# Changes to a minibinder against a ferritin-like protein

Our target is a ferritin-like domain-containing protein from the DPANN group, possibly just one domain of it.

Target sequence: MTIRTWVCKICGDPYVGEEKPTQCPFCGADSKYIIHGDKYNEPVVDNLTDISRDNVTAAIKLEVDNSQFYFCASKKASTIELQKRVHALGKVEAEHASLLAKMIKAQKPVIDRNAGECSGDNKAFVQEAHDREQRAIEHYKKFLEQATEPRVKQVFAALVEIETTHIELADNTKL

Starting binder: VDERALARAERAFFRAEERLIRAYLRDMREARRNGDDDDYDGDDDSGYGFSPNYNRKRRAFLRALRAYNRAR

Predicted complex (target, then binder):
Amino acid sequence: MTIRTWVCKICGDPYVGEEKPTQCPFCGADSKYIIHGDKYNEPVVDNLTDISRDNVTAAIKLEVDNSQFYFCASKKASTIELQKRVHALGKVEAEHASLLAKMIKAQKPVIDRNAGECSGDNKAFVQEAHDREQRAIEHYKKFLEQATEPRVKQVFAALVEIETTHIELADNTKL
Amino acid sequence: VDERALARAERAFFRAEERLIRAYLRDMREARRNGDDDDYDGDDDSGYGFSPNYNRKRRAFLRALRAYNRAR
């Protein structure tokens, strides 16, 4: 087996390993988006519509807010398993904010790991995570429907898939 | 297509890829000696706990990849 680079077509980040990962370890995108580094072509968005610019801008804020919530929960969760899990999700949501900003050539968003707000116990954190991901999915499905740009459609379709896996993870989390 | 520019960009990309792989392998050796580093206290670029050396090689890899994409 040979160690190689694998690049995710959604976030553009390289993974180093012997095998193609089942999902991008940075943004969570399915293995169908992951290819060898030498085959990767950076996507271009031509003629970004005003509607898509507004929708992507809103998505960036959603991802920043969710990332900061997850980092808050990771500091307050009462079990190590949940702490590590939501911390990893905070990093994934931060990656989503970054890739969305790149798509519209916006400045890389700032994630303040201490600015998030969260309260309650492990059960409350899991429920809030579920609610946030569900709202994100609802918005991203609408943004997908309103998009005409192939790259914008690709990104929002992938994000719907990814956030759906976060819902499944929340539903299966032991408290 | 400028074939000389393409060949230069291709070589630069594969060199950058090799350096990134070497940086990864170096980090894996150091993690085994030093214990884990799974606790993420505000990593620089990605937030994923990579060493500064790995992150320099990652940025160089991405620059070389973009140049390769432009050339082909």
């Amino acid at each position: 087996m040979t160690i190689r680079t694998w690049v995710c077509k959604i976030c553009g980040d390289p993974y180093v390993g012997e095998e193609k990962p089942t999902q991008c370890p940075f943004c969570g995108a399915d293995s169908k988006y992951i290819i060898h580094g030498d085959k990767y072509n950076e996507p271009v968005v031509d003629n970004l519509t005003d509607i898509s610019r507004d929708n992507v801008t809103a998505a960036i804020k959603l991802e920043v807010d969710n990332s900061q919530f997850y980092f808050c929960a990771s500091k307050k969760a009462s079990t190590i398993e949940l702490q590590k899990r939501v911390h990893a999700l905070g990093k994934v949501e931060a990656e989503h904010a970054s890739l969305l900003a790149k798509m519209i050539k916006a400045q890389k968003p700032v994630i303040d790991r201490n600015a998030g707000e969260c309260s309650g116990d492990n059960k409350a954190f899991v429920q809030e995570a579920h609610d946030r991901e569900q709202r994100a999915i609802e918005h991203y499905k609408k943004f997908l429907e309103q998009a005409t740009e192939p790259r914008v459609k690709q990104v929002f379709a992938a994000l719907v898939e990814i956030e759906t896996t976060h819902i499944e993870l929340a539903d299966n989390t032991k408290l | 297509v400028d074939e000389r520019a393409l060949a230069r960009a291709e070589r630069a990309f594969f060199r950058a890829e090799e350096r990134l792989i070497r940086a990864y392998l170096r980090d894996m050796r150091e993690a085994r000696r030093n214990g884990d580093d799974d606790d993420y206290d505000g990593d620089d670029d990605s937030g994923y706990g990579f060493s500064p050396n790995y992150n320099r090689k990652r940025r160089a890899f991405l620059r070389a990849l973009r140049a390769y994409n432009r050339a082909r």

Every structure and binding effect we discuss is a computational prediction, with nothing measured.

Design 1. We change the binder's F to R at position 13 and L to F at position 20, both in its first helix. Predicted binding deteriorates sharply, and no reliable pose emerges. In the starting binder, our reference, F13 lies against the target's G37 and D38, and L20 against its P14 and V16. A flexible, charged arginine may replace the ring poorly, or phenylalanine may crowd the second site; we cannot separate the two.

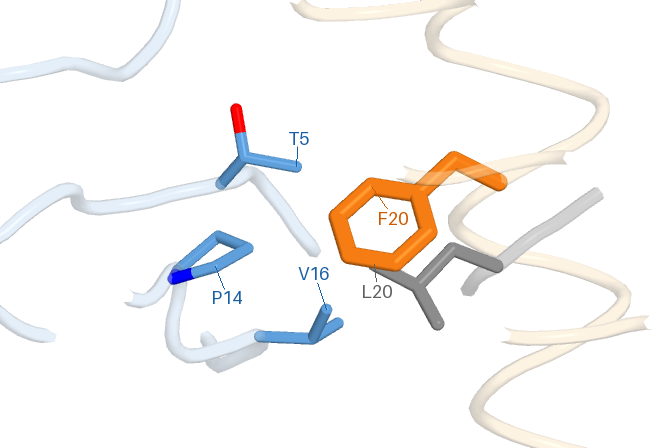
L to F at position 20 near target T5, P14 and V16, with the old side chain gray, the new one orange and target residues blue. Only one of the repeated predictions is pictured each time, with dashes for its possible hydrogen bonds; some don't hold up in repeat predictions, and the text doesn't count them.

Design 2. Next come I to L at position 21, in the first helix, and R to L at position 72, the binder's last residue. This variant is predicted to bind far worse than the reference, with no dependable placement. I21 rests on target I3 and R4, while R72 hydrogen-bonds to the backbone of target D38 and Y40. A leucine side chain cannot make those bonds, though the altered branching at 21 could also matter.

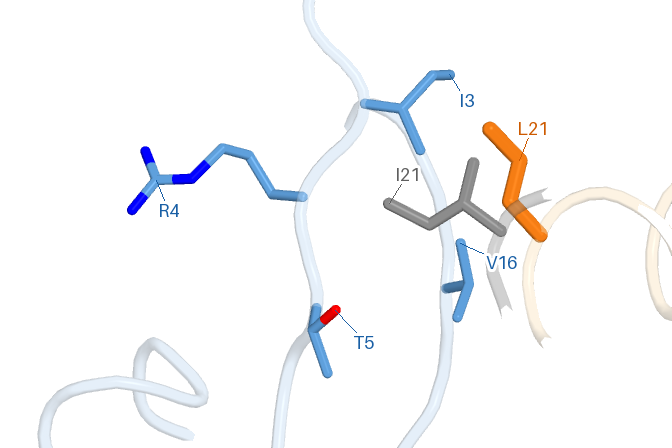
I to L at position 21, with target I3, R4, T5 and V16.

Design 3. We check R to G at position 58 and N to F at position 69, both in the second helix, and the prediction looks like a large downgrade. The pose is uncertain, so we reason from the reference. There, R58 forms a salt bridge with target D13 and leans on P14, and N69 touches target N41. Glycine removes that charge and tends to loosen helices, while phenylalanine brings a greasy ring to a polar spot.

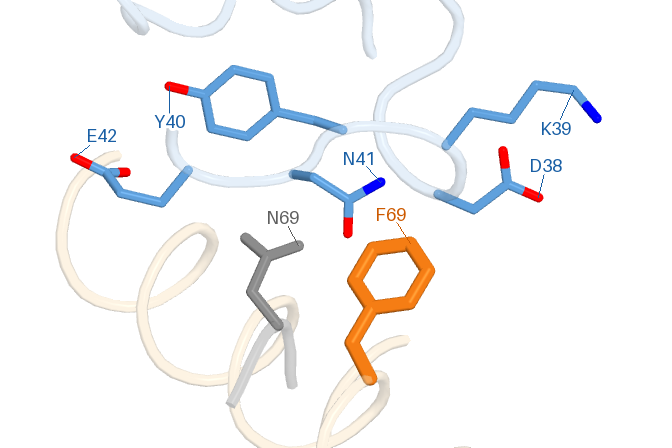
N to F at position 69, beside target residues D38 through E42.

Design 4. Changing F to M at position 13 and F to Y at position 14 is likely a major setback. M13 keeps contact with target D38 but loses G37, while Y14 adds a hydrogen bond to D38. Elsewhere, the binder's Y54 gains a bond to the backbone of target P14, but its R72 loses both bonds to the target backbone. The new bonds apparently do not make up for what is lost.

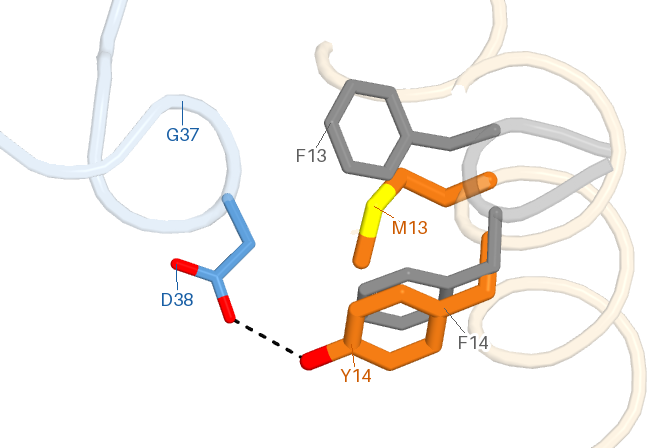
F to M at position 13 and F to Y at position 14, with target G37 and D38.

Design 5. Now we change G to Q at position 42 and D to P at position 43, in the loop between the helices, plus N to Q at position 69. Predicted binding improves, and this becomes the reference. Neither loop position touches the target steadily, before or after. The longer Q69 keeps contact with target N41 and reaches E42, bonding to its backbone, and binder E17 gains a bond to the backbone of target T5. Proline may also stiffen the loop, so no single change gets the credit.

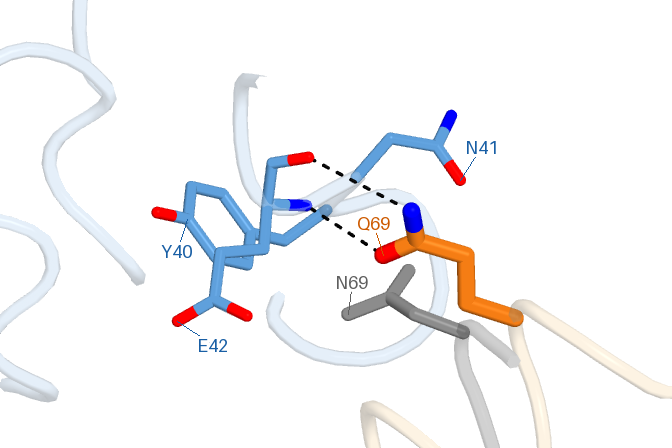
N to Q at position 69, with target Y40, N41 and E42.

Design 6. With L to E at position 20 and Y to F at position 24, we get a worse predicted binder than the reference. The binder docks differently. L20 and Y24 both lay on target V16, with L20 also on P14; now E20 only grazes target K61, and F24 sits on T57 and K61. Plausibly, a charge at 20 is unwelcome on the nonpolar patch.

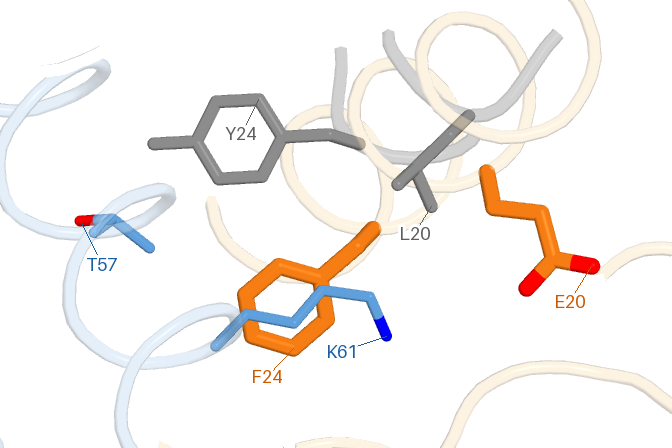
Y to F at position 24 and L to E at position 20, with target T57 and K61 and the old binder overlaid on the new pose.

Design 7. We try F to M at loop position 50 and R to Y at position 72, and the computed result is a steep downgrade. No trustworthy pose appears. The reference has F50 against target F26, and R72 bonding to target N41 and the backbone of D38 and Y40. Tyrosine cannot match arginine's several hydrogen-bond donors. Both replacements of R72 have accompanied a lost pose, which is suggestive, although each had a companion change.

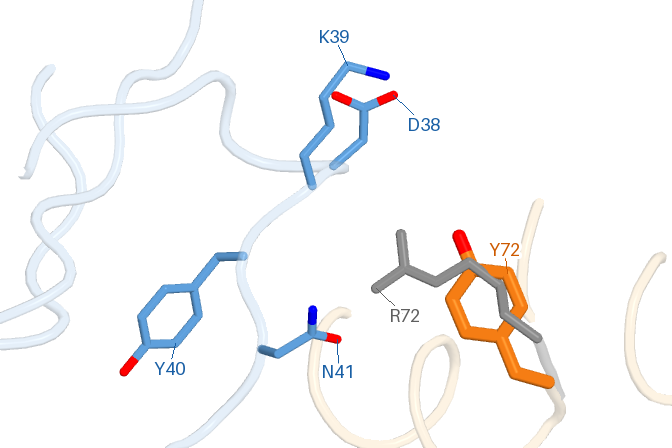
R to Y at position 72, with target D38, K39, Y40 and N41.

Design 8. Changing R to K at position 58 and Q back to N at position 69 is likely a setback. K58 preserves both the salt bridge with target D13 and the contact with P14. The shorter N69 gives up target E42, bonding instead to N41 and the backbone of Y40. With so much retained or exchanged, the contacts do not clearly explain the drop.

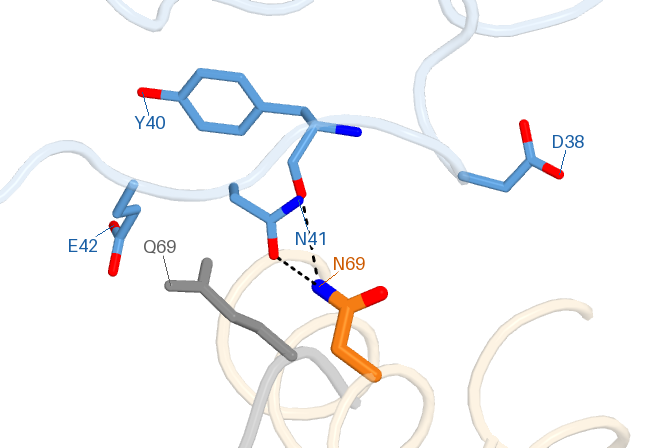
Q to N at position 69, with target D38, Y40, N41 and E42.

Design 9. After Y to H at position 24 and L to F at position 62, in the second helix, predicted binding improves. We carry both forward. H24 lies on target V16 just as tyrosine did. L62 only brushed target G12, whereas F62 settles against P14, and aromatic rings often pair well with proline. The pose also shifts: binder E17 gains a salt bridge with target R4, and binder R58 leaves P14. The ring and the new bridge may both contribute.

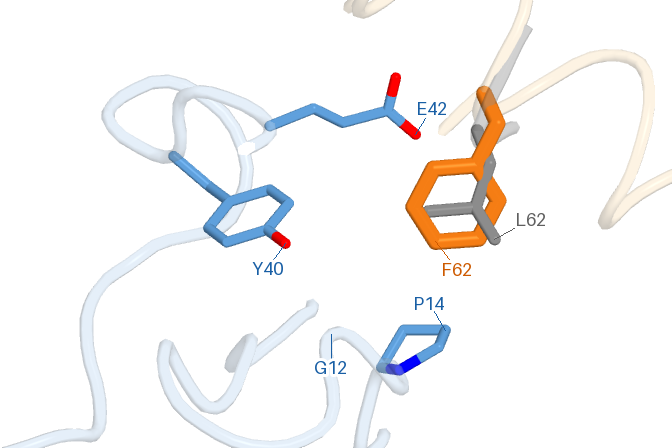
L to F at position 62, with target G12, P14, Y40 and E42.

Design 10. The variant with I to V at position 21 and Q to H at position 69 is predicted to bind about as well as the reference, which we keep. Valine, branched like isoleucine, still covers target I3, R4 and V16. H69 trades the bond to target E42's backbone for one to N41. Binder F62 and L65 gain contacts while F61 and R72 lose some, perhaps evening things out.

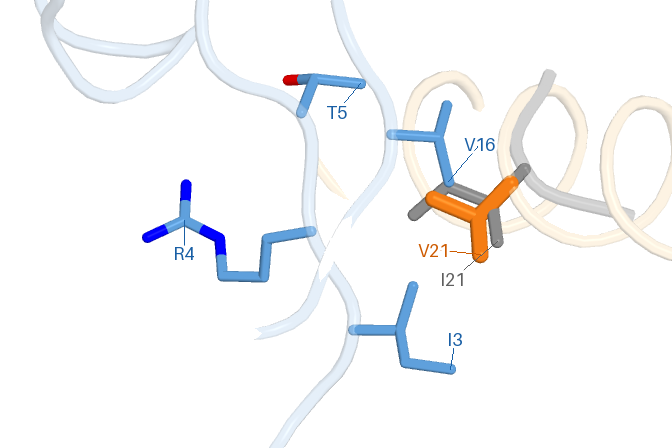
I to V at position 21, with target I3, R4, T5 and V16.

Design 11. We check D to G at loop position 44 and L to Q at position 65, in the second helix, and the prediction looks like an upgrade. This is our new reference. Q65 stays against target Y40 and adds a hydrogen bond to the backbone of G37, which leucine could not offer. Position 44 hardly touches the target either way. However, binder Q42 now lies on target Y15 and V16 and bonds to the V16 backbone, so glycine's flexibility may help the loop settle. Binder R66 loses a salt bridge with target E42.

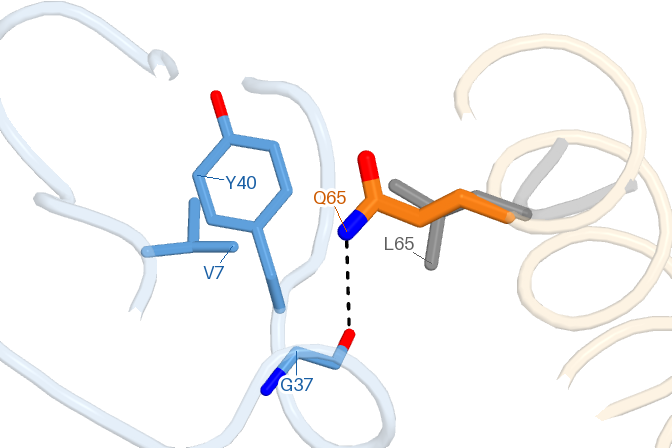
L to Q at position 65, with target V7, G37 and Y40.

Design 12. Changing F to Y at position 13, E to A at position 18 and G to D at loop position 47 is likely a wash. Y13 keeps a ring on target G37 and D38, adding bonds to their backbone and to T5. Position 18 stays out of contact, and D47 merely skims target K91 and R113. Binder E17 and F61 lose some packing, possibly offsetting the new bonds. The reference stands.

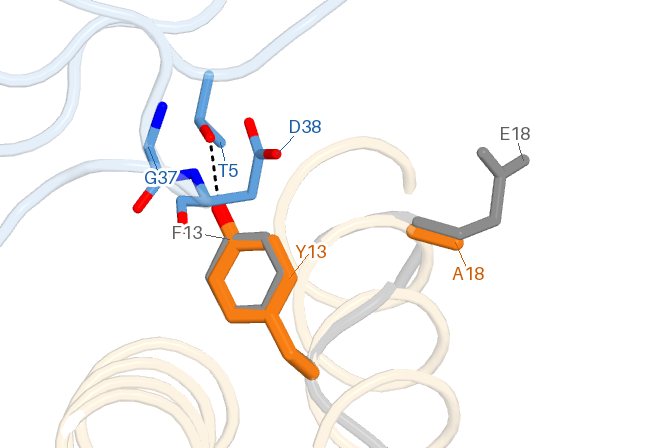
F to Y at position 13 and E to A at position 18, with target T5, G37 and D38.

Design 13. Predicted binding after F to Y at position 50 and Y to L at position 68, in the second helix, remains comparable, so we adopt neither. By now position 50 has no stable contact with either side chain. L68 rests on target D38 as tyrosine did, suggesting that a ring is optional there. Binder R72 loses its bond to the backbone of target Y40 without an evident net cost.

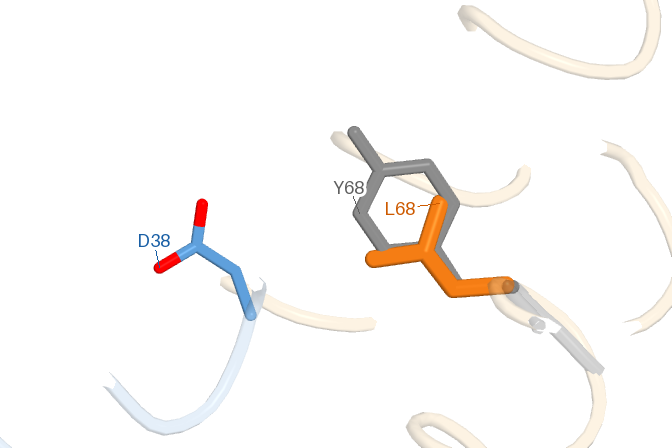
Y to L at position 68, with target D38.

Design 14. With H to M at position 24 and Q to D at position 42, the variant is a worse predicted binder than the reference. M24 still touches target V16. But where Q42 spanned target Y15, V16 and F26 and bonded to the V16 backbone, D42 retains only F26. Aspartate is shorter and lacks the amide's donor. Binder S46 also loses its hold on target A94 and E95, so the loop is the likelier cause.

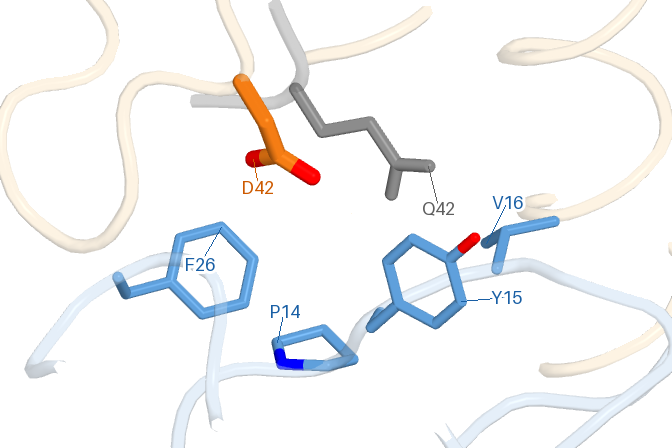
Q to D at position 42, with target P14, Y15, V16 and F26.

Design 15. We try R to K at position 66, in the second helix, and Q to A at position 69, and the computed result looks like a wash. K66 turns a simple contact with target E42 into a salt bridge. A69 loses glutamine's bond to that residue's backbone and only brushes target Y40 and N41. Either the bridge compensates or Q69 matters less than its contacts suggest. We keep the reference.

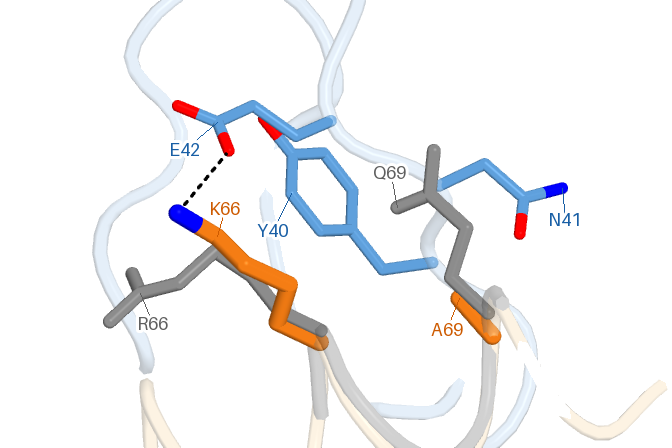
Q to A at position 69 and R to K at position 66, with target Y40, N41 and E42.

Design 16. Changing Q to L at position 42 and F to I at position 61, in the second helix, is likely a setback. L42, whose side chain cannot hydrogen-bond, leaves target Y15, V16 and F26 for P25. F61 covered target T5, V7 and P14, but the smaller I61 scarcely reaches T5 and P14. Binder S46 also loses bonds to target E95, and binder Q65 switches its backbone partner from G37 to Y40. Either change could be responsible.

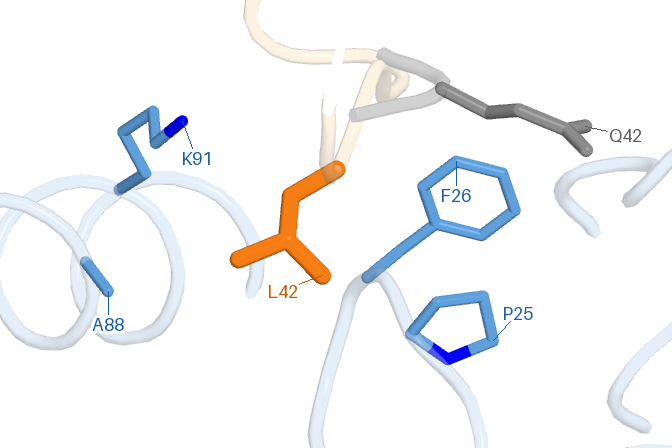
Q to L at position 42, with target P25, F26, A88 and K91 and the old binder overlaid on the new pose.

Design 17. After F to Q at position 62 and Q to F at position 65, predicted binding deteriorates greatly, leaving no credible pose. The swap takes the ring away from target P14 and removes the amide that bonded to the backbone of target G37. Since the composition is unchanged, placement of these groups seems to be what matters.

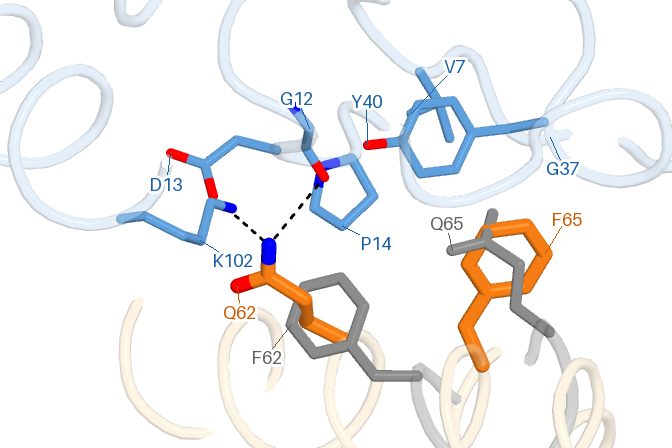
Q to F at position 65 and F to Q at position 62, with target V7, G12, D13, P14, G37, Y40 and K102.

The best overall is design 11, which includes the changes from designs 5 and 9. It is predicted to bind far better than the starting binder, with a confidently modelled interface.

Final binder: VDERALARAERAFFRAEERLIRAHLRDMREARRNGDDDDYDQPGDSGYGFSPNYNRKRRAFFRAQRAYQRAR

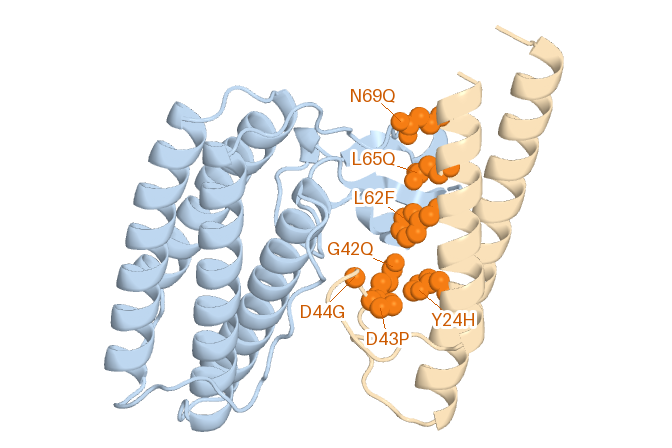
The final complex, with the target pale blue, the binder pale orange and side chains that differ from the start as orange spheres.

So what does this target want? Because changes always came in groups, our answers are inferences. The predictions favor nonpolar cover for the target's strands: binder L20, F61 and F62 around P14, and isoleucine or valine at 21 against I3, R4 and V16. They favor a ring at binder position 13, against target G37 and D38, and opposite charges where binder E17 meets target R4 and binder R58 meets target D13.

They also favor hydrogen bonds to the target's backbone, from binder Q42 to V16, Q65 to G37, and R72 to D38 and Y40. In the model, the binder's loop adds polar anchors, with D41 and D45 pairing with target K91 and K102, and S46 bonding to target E95. Binder positions 18, 50, 66 and 68 tolerate the alternatives tried in the later designs, and 69 can accept histidine or alanine.

The predictions argue against a charge at binder position 20, giving up the rings at 13, 61 or 62, and replacing Q42 or R72 with side chains that cannot keep their bonds to the target backbone.